# Redesigning a minibinder for Spiroplasma NrdI

Let us begin with a methionine. It sat in a helix of our target, NrdI, a flavoprotein that helps assemble class Ib ribonucleotide reductase, here from an unclassified Spiroplasma. Both interface helices of a 67-residue minibinder leaned against it.

Here is the target: MHNDVIKVTSDKVVKPKGAIHVVYYSSISNNTHRFIQKLAVLNSRIPYQLSEELLVNQDYVLITPSYSGGGEFKKGAVPSQVIKFLNNKQNRDFCRGVIASGNTNFGSTFAMAGPILSKKLNVPLLYQFELLGTEHDVTTVRKVLTDFWSSNDGESE

And here is the starting binder: GMTIEEIVKKAIEIVDEKAKEFKDEDDDINDYAKAAWYGIKFVKKNGASKELWKEFYKAFVKWLAEQ

Predicted complex (target, then binder):
């Protein structure tokens, strides 16, 4: 992915407060998990098992892979675990932005989770990157997060 | 067969129809993701070239902005 931001919301952006915080999903392959480890920011992992819960109580940016499809239970471009997490209103209300990954080598549903979630949550899509993410992607996401949180560092809104 | 333009137009029509069908109550954010899956399936059925996927993605993002 080479576009930095896809704008699908018409509402005002609500900037995050507190510490930089990432909530993410990663399959058992751990590709996204390893990306998060390289970021070295406060983070919470959405459980792989749908029977488990994660509750958050502070602002965050969501980082999620985007899937091009799969078995009958993957009826959508967004992981079921992410959907379950966001269908909890408390969790949903703390989301301030989305970063998505996807596979550009198929030419398939690359990073469609990003635009979909940006629209449904009415939050900005901050960045999209390919599958595993490069060292450049890690550096870029760190800067994107720092800039996003820095907008609230004064006494302004 | 259908041209890329025709496939994309039909795929977006399917997404739109399914999104209306799947419109869930206020605490379920999954309607667009489920609808998108049906557009994805139609594109896969009809060739799934890299060019087709790029054009579908562009049209889908445009469709989202109109919602």
């Amino acid at each position: 992915m080479h576009n930095d931001v896809i704008k699908v919301t018409s509402d005002k952006v609500v900037k995050p407060k507190g510490a930089i915080h990432v909530v993410y999903y990663s399959s058992i392959s751990n590709n996204t998990h390893r990306f998060i480890q390289k970021l070295a920011v406060l983070n919470s992992r959405i459980p792989y098992q749908l029977s488990e819960e994660l509750l958050v109580n502070q602002d965050y940016v969501l980082i999620t892979p985007s899937y091009s499809g799969g078995g009958e239970f993957k009826k959508g471009a967004v992981p079921s675990q992410v959907i379950k997490f966001l269908n909890n209103k408390q969790n949903r209300d703390f989301c301030r932005g989305v970063i998505a990954s996807g596979n550009t080598n198929f030419g398939s549903t690359f990073a469609m989770a990003g635009p979909i979630l940006s629209k449904k949550l009415n939050v900005p899509l901050l960045y999209q990157f390919e599958l595993l993410g490069t060292e450049h992607d890690v550096t870029t996401v760190r800067k994107v997060l720092t800039d996003f949180w820095s907008s609230n560092d004064g006494e302004s809104e | 067969g259908m041209t890329i333009e025709e496939i994309v137009k039909k795929a977006i029509e399917i997404v739109d129809e399914k999104a209306k069908e799947f419109k869930d109550e206020d605490d379920d954010i999954n309607d667009y993701a489920k609808a998108a899956w049906y557009g994805i399936k139609f594109v896969k059925k009809n060739g799934a070239s890299k060019e087709l996927w790029k054009e579908f993605y562009k049209a889908f993002v445009k469709w989202l902005a109109e919602q």

That methionine was the target's Met112, flanked by Pro115 and Ile116. Every structure and outcome you will meet was computed, with each mutation's effect inferred from a predicted interface rather than measured. Each variant changed one binder residue in the working design, the best so far.

## Y32W

The binder's Tyr32, in helix 2, rested against the target's Lys119 and Lys120. Y32W made predicted binding about the same, so tyrosine stayed. Tryptophan touched both lysines too, suggesting that either ring could lie along their hydrocarbon stems, although the binder's Leu64 lost hold of Lys119.

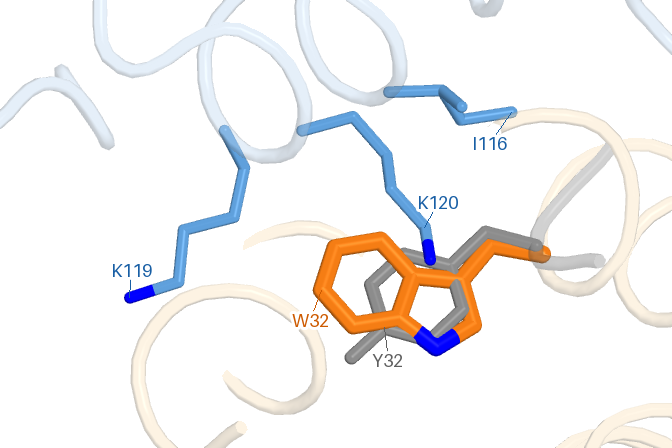
Y32W is shown with the old side chain gray, the new one orange, and the target's Ile116, Lys119 and Lys120 blue. Here and below, any dashes link polar atoms that lie close in one sampled model; some don't hold up in repeat predictions, and the text doesn't count them.

## L64W

That Leu64, in helix 3, packed against the target's Pro115, Ile116 and Lys119, and its backbone hydrogen-bonded to Lys119. The binder with L64W was predicted to underperform the working design badly, and we kept leucine. The model could no longer place the binder reliably; perhaps the indole was too bulky here.

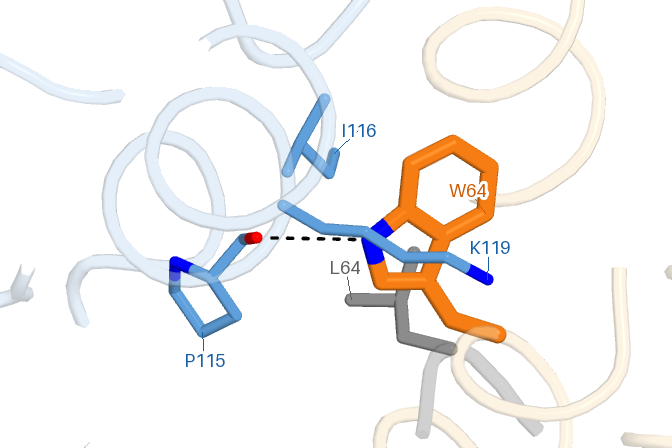
L64W is shown with the target's Pro115, Ile116 and Lys119.

## A33S

Back in helix 2, the binder's Ala33 touched the target's Val78. Where A33S was made, predicted affinity climbed, and this became the working design. Serine kept that contact, hydrogen-bonded to the backbone of the target's Ala77 and Val78, and formed a backbone-to-backbone bond with Ala77. A small hydroxyl probably suited this loop's available backbone groups. Meanwhile, the binder's Asp28 traded a hydrogen bond to the target's Asn87 for a salt bridge with Arg92.

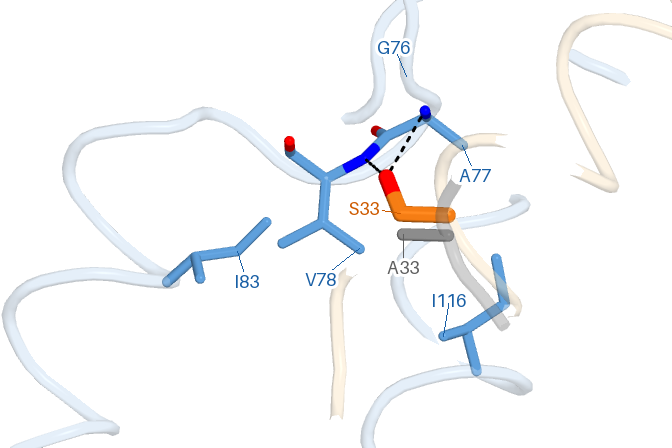
A33S is shown with the target's Gly76, Ala77, Val78, Ile83 and Ile116.

## A65E

The binder's Ala65, late in helix 3, only grazed the target's Lys119. A65E was expected to leave the complex essentially unchanged, and alanine remained. Despite its complementary charge, glutamate also just brushed the lysine, forming no salt bridge.

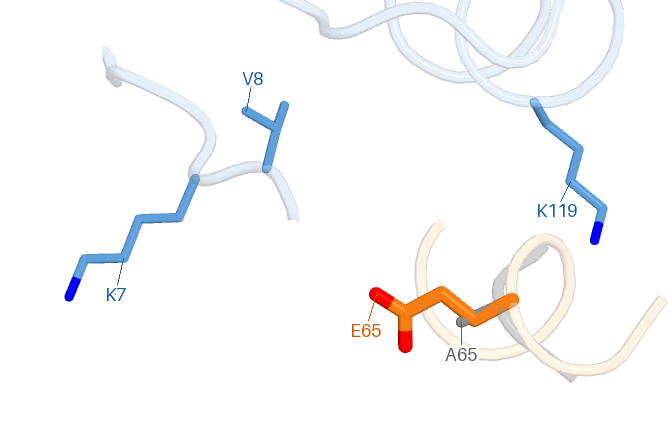
A65E is shown with the target's Lys7, Val8 and Lys119.

## K34Y

In helix 2, the binder's Lys34 skimmed the target's Lys75 and Gly76. We evaluated K34Y, and the result was predicted to bind about as tightly as the working design, which stood. Tyrosine packed against both residues, but the extra contact apparently bought little.

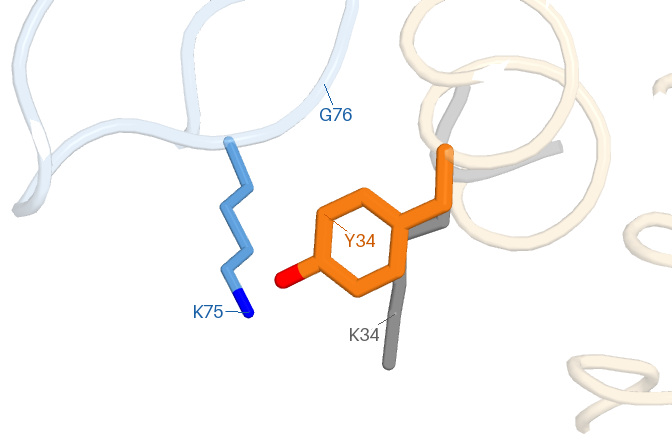
K34Y is shown with the target's Lys75 and Gly76.

## N30D

Early in helix 2, the binder's Asn30 lay against the target's Ile83. The prediction for N30D read as probably neutral, so asparagine stayed. The similarly shaped aspartate preserved that contact. Elsewhere, the binder's Tyr32 picked up the target's Lys119, while Asp28 lost its salt bridge.

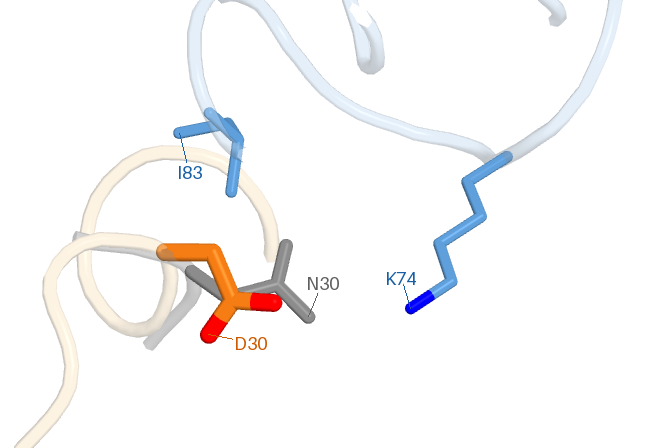
N30D is shown with the target's Lys74 and Ile83.

## D28F

Now take Asp28 itself, in a binder loop, paired with the target's Arg92 and hydrogen-bonded through its backbone to Lys120. D28F made no real difference to modelled binding and was set aside. Phenylalanine packed against both residues, with backbone bonds to the target's Asn87 and Lys120. These contacts may have offset the lost charge pair.

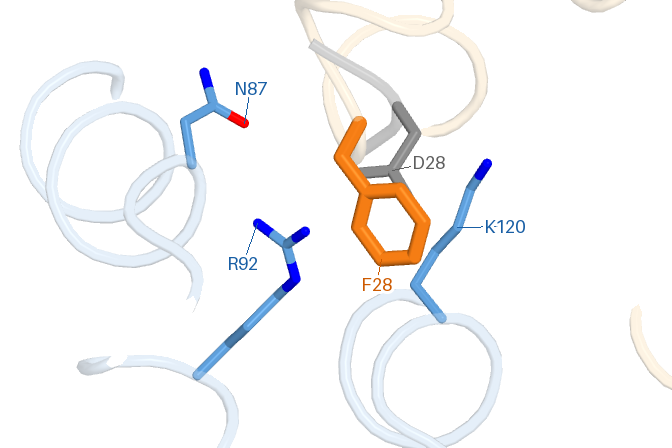
D28F is shown with the target's Asn87, Arg92 and Lys120.

## I29V

Next door, in helix 2, the binder's Ile29 nestled against the target's Leu86, Arg92 and Lys120. The binder with I29V fell behind the working design in predicted binding, so we kept isoleucine. Valine touched Ile83 and Lys120 but missed Leu86 and Arg92. One carbon shorter, it likely filled this largely hydrophobic patch less well.

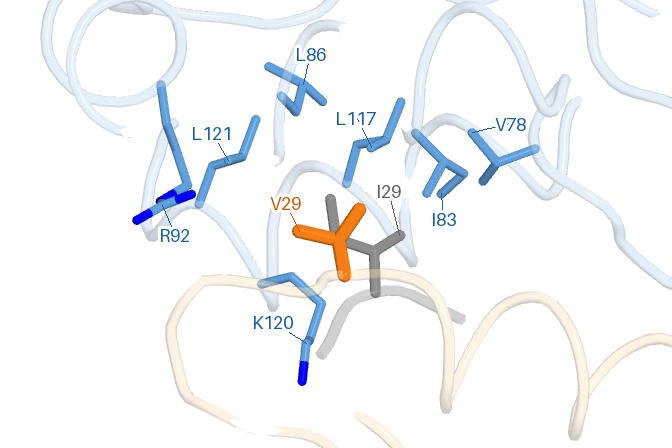
I29V is shown with the target's Val78, Ile83, Leu86, Arg92, Leu117, Lys120 and Leu121.

## N30Q

We returned to the binder's Asn30, against the target's Ile83. With N30Q, predicted affinity was roughly preserved, and asparagine again stayed. Glutamine scarcely reached Ile83, suggesting that this contact contributed little.

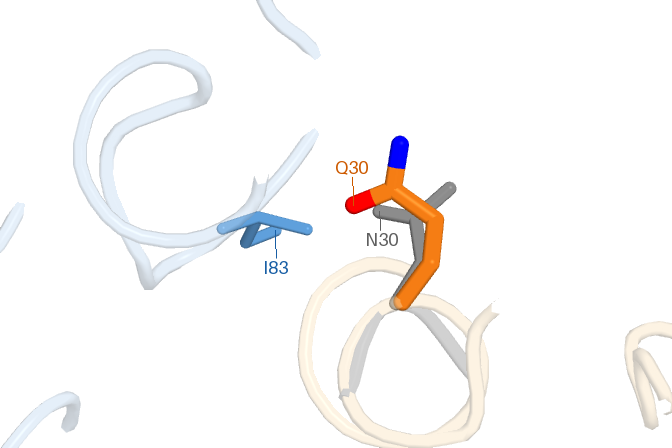
N30Q is shown with the target's Ile83.

## S33W

The binder's Ser33 held the backbone of the target's Ala77 and Val78. Note that S33W was expected to weaken the complex greatly, so serine remained. The binder shifted, and tryptophan lay against the target's Phe73, Gly76, Ala77, Met112 and Ile116, without serine's hydrogen bonds. It touched more residues, but its bulk probably forced a poorer fit.

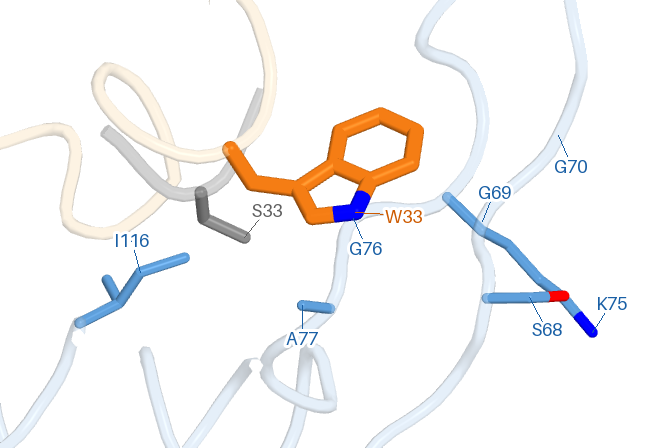
S33W is shown with the target's Ser68, Gly69, Gly70, Lys75, Gly76, Ala77 and Ile116.

## F56E

In helix 3, the binder's Phe56 sat on the target's Met112. When F56E was evaluated, it gave a far looser predicted binder and was discarded. No dependable binding arrangement emerged. A carboxylate was presumably a poor partner for methionine's nonpolar side chain, and losing the ring may also have unsettled the binder's own packing.

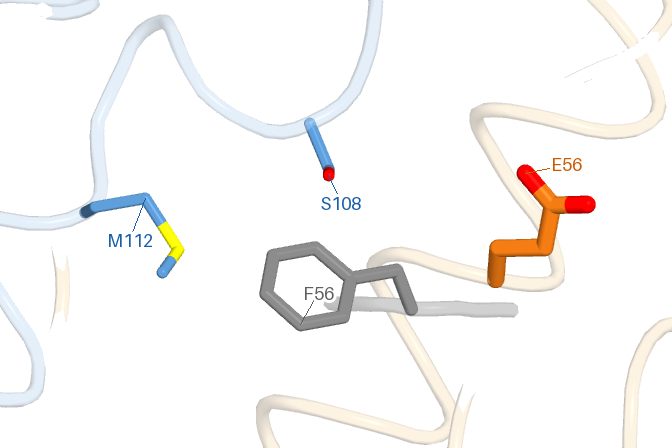
F56E, laid onto the earlier design's pose, is shown with the target's Ser108 and Met112.

## K34M

We revisited the binder's Lys34, lightly touching the target's Lys75 and Gly76. K34M came out as probably a better binder in the prediction, and became the working design. Methionine packed against Lys75, while the binder's Asn30 left the target's Ile83. Removing a positive charge beside Lys75 may have helped, but tyrosine had done that too, so methionine's slim, flexible shape plausibly mattered.

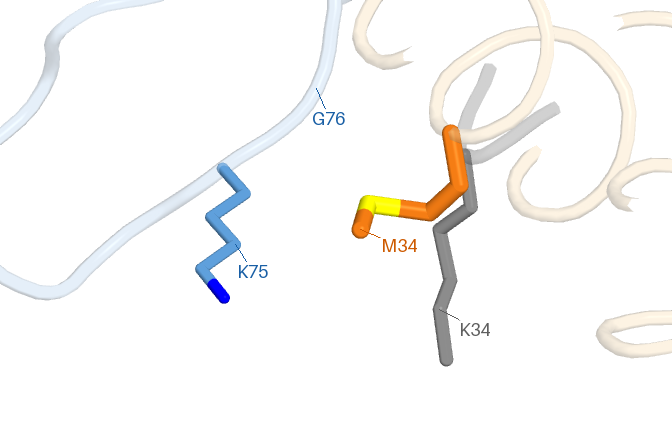
K34M is shown with the target's Lys75 and Gly76.

## Y32L

By now, the binder's Tyr32 lay against the target's Ile116 and Lys120. Y32L made predicted binding weaker, and tyrosine stayed. Leucine touched the same pair, though elsewhere the binder's Lys44 lost a hydrogen bond to the target's Ser68 backbone. Since tryptophan had been tolerated, a broad aromatic face may have suited this spot.

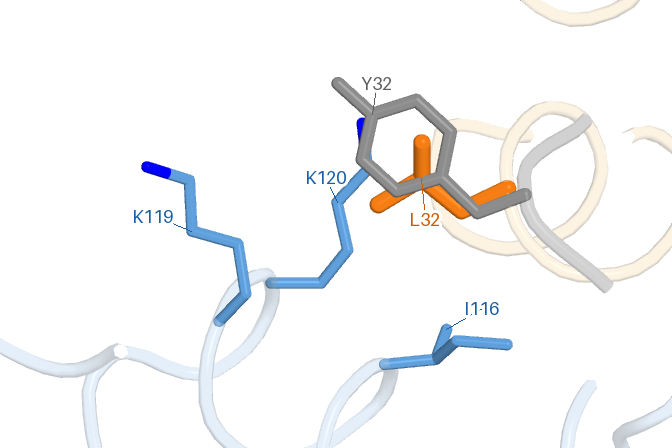
Y32L is shown with the target's Ile116, Lys119 and Lys120.

## M34W

The binder's new Met34 rested on the target's Lys75. The binder with M34W was predicted to trail the working design, so we retained methionine. Tryptophan also packed against Lys75, so the contacts did not explain the drop, though its rigid bulk may have fitted less comfortably.

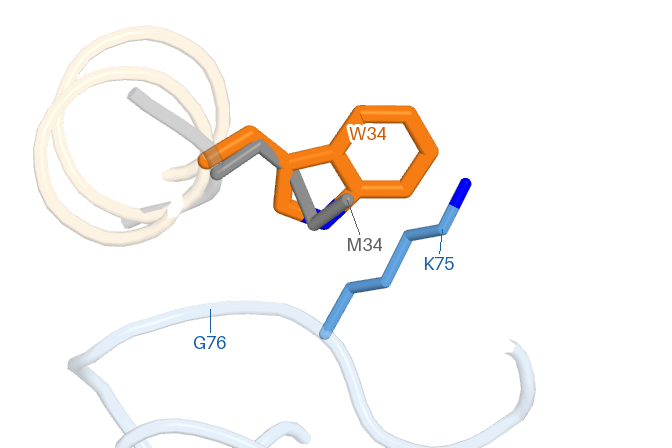
M34W is shown with the target's Lys75 and Gly76.

## W37Q

A turn further along helix 2, the binder's Trp37 covered the target's Gly69, Lys75 and Gly76. Where W37Q was made, computed affinity held about steady, and tryptophan stayed. Glutamine hydrogen-bonded to the target's backbone at Tyr67, Gly69 and Lys75, and touched Ser68, Gly76 and Ala77. Polar bonds apparently compensated for the ring in this glycine-rich loop.

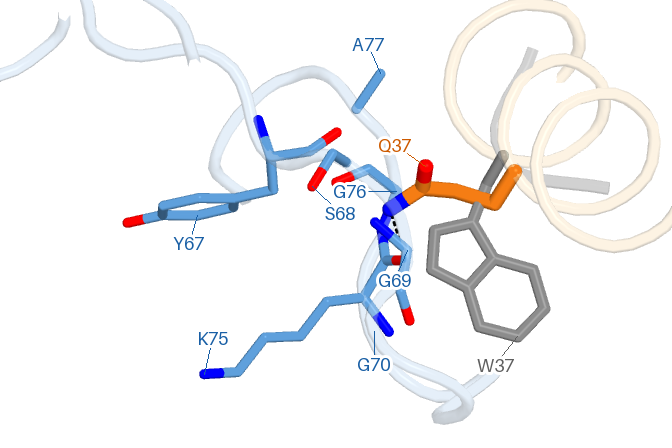
W37Q is shown with the target's Tyr67, Ser68, Gly69, Gly70, Lys75, Gly76 and Ala77.

## W37Y

Again we started from the binder's Trp37, against the target's Gly69, Lys75 and Gly76. W37Y was expected to leave the complex much as it was, and was not adopted. Tyrosine reached all three residues, so a smaller ring seemed sufficient.

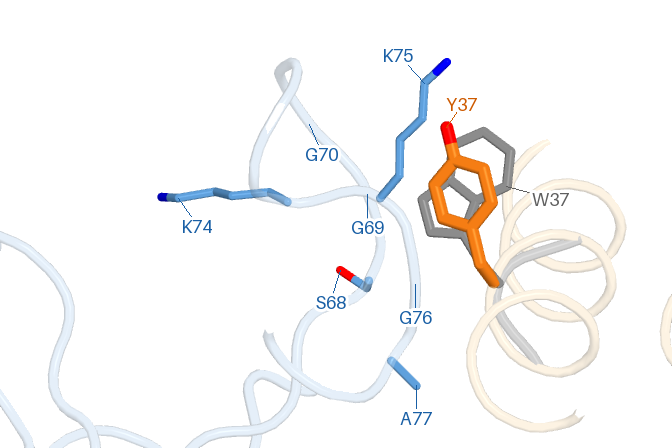
W37Y is shown with the target's Ser68, Gly69, Gly70, Lys74, Lys75, Gly76 and Ala77.

## The design with A33S and K34M

The best design carried A33S and K34M. Its interface was confidently modelled, and it was predicted to bind far better than the start.

Here is its sequence: GMTIEEIVKKAIEIVDEKAKEFKDEDDDINDYSMAAWYGIKFVKKNGASKELWKEFYKAFVKWLAEQ

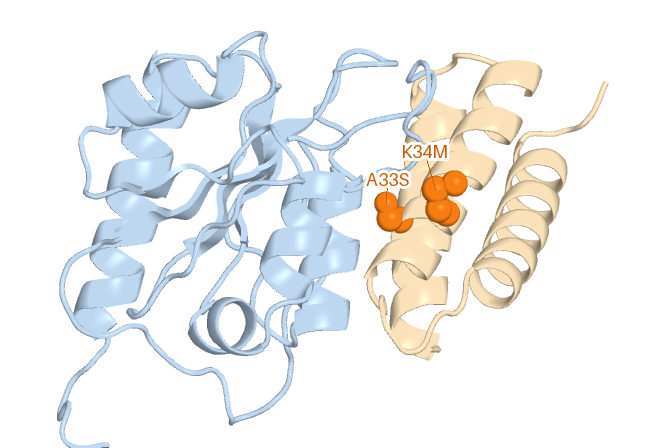
The whole final complex is shown with the target pale blue, the binder pale orange, and the side chains that differ from the start as orange spheres.

So what did this target want? The predictions favored hydrophobic cover over its Met112, Pro115 and Ile116, supplied by the binder's Phe56 and Leu64 alongside the untested Tyr57, Phe60 and Val61. They favored isoleucine at binder position 29, reaching the target's Leu86, and an aromatic at 32, against Lys120. Along the target's loop, they favored a small hydrogen-bonding serine at binder position 33 and a slender, uncharged methionine at 34.

Binder position 37 accepted either an aromatic ring or glutamine, while 28, 30 and 65 tolerated the mutations tried. The predictions argued against shrinking 29, putting leucine at 32 or tryptophan at 34, and most strongly against tryptophan at 33 or 64 and a negative charge at 56, facing the methionine where we began.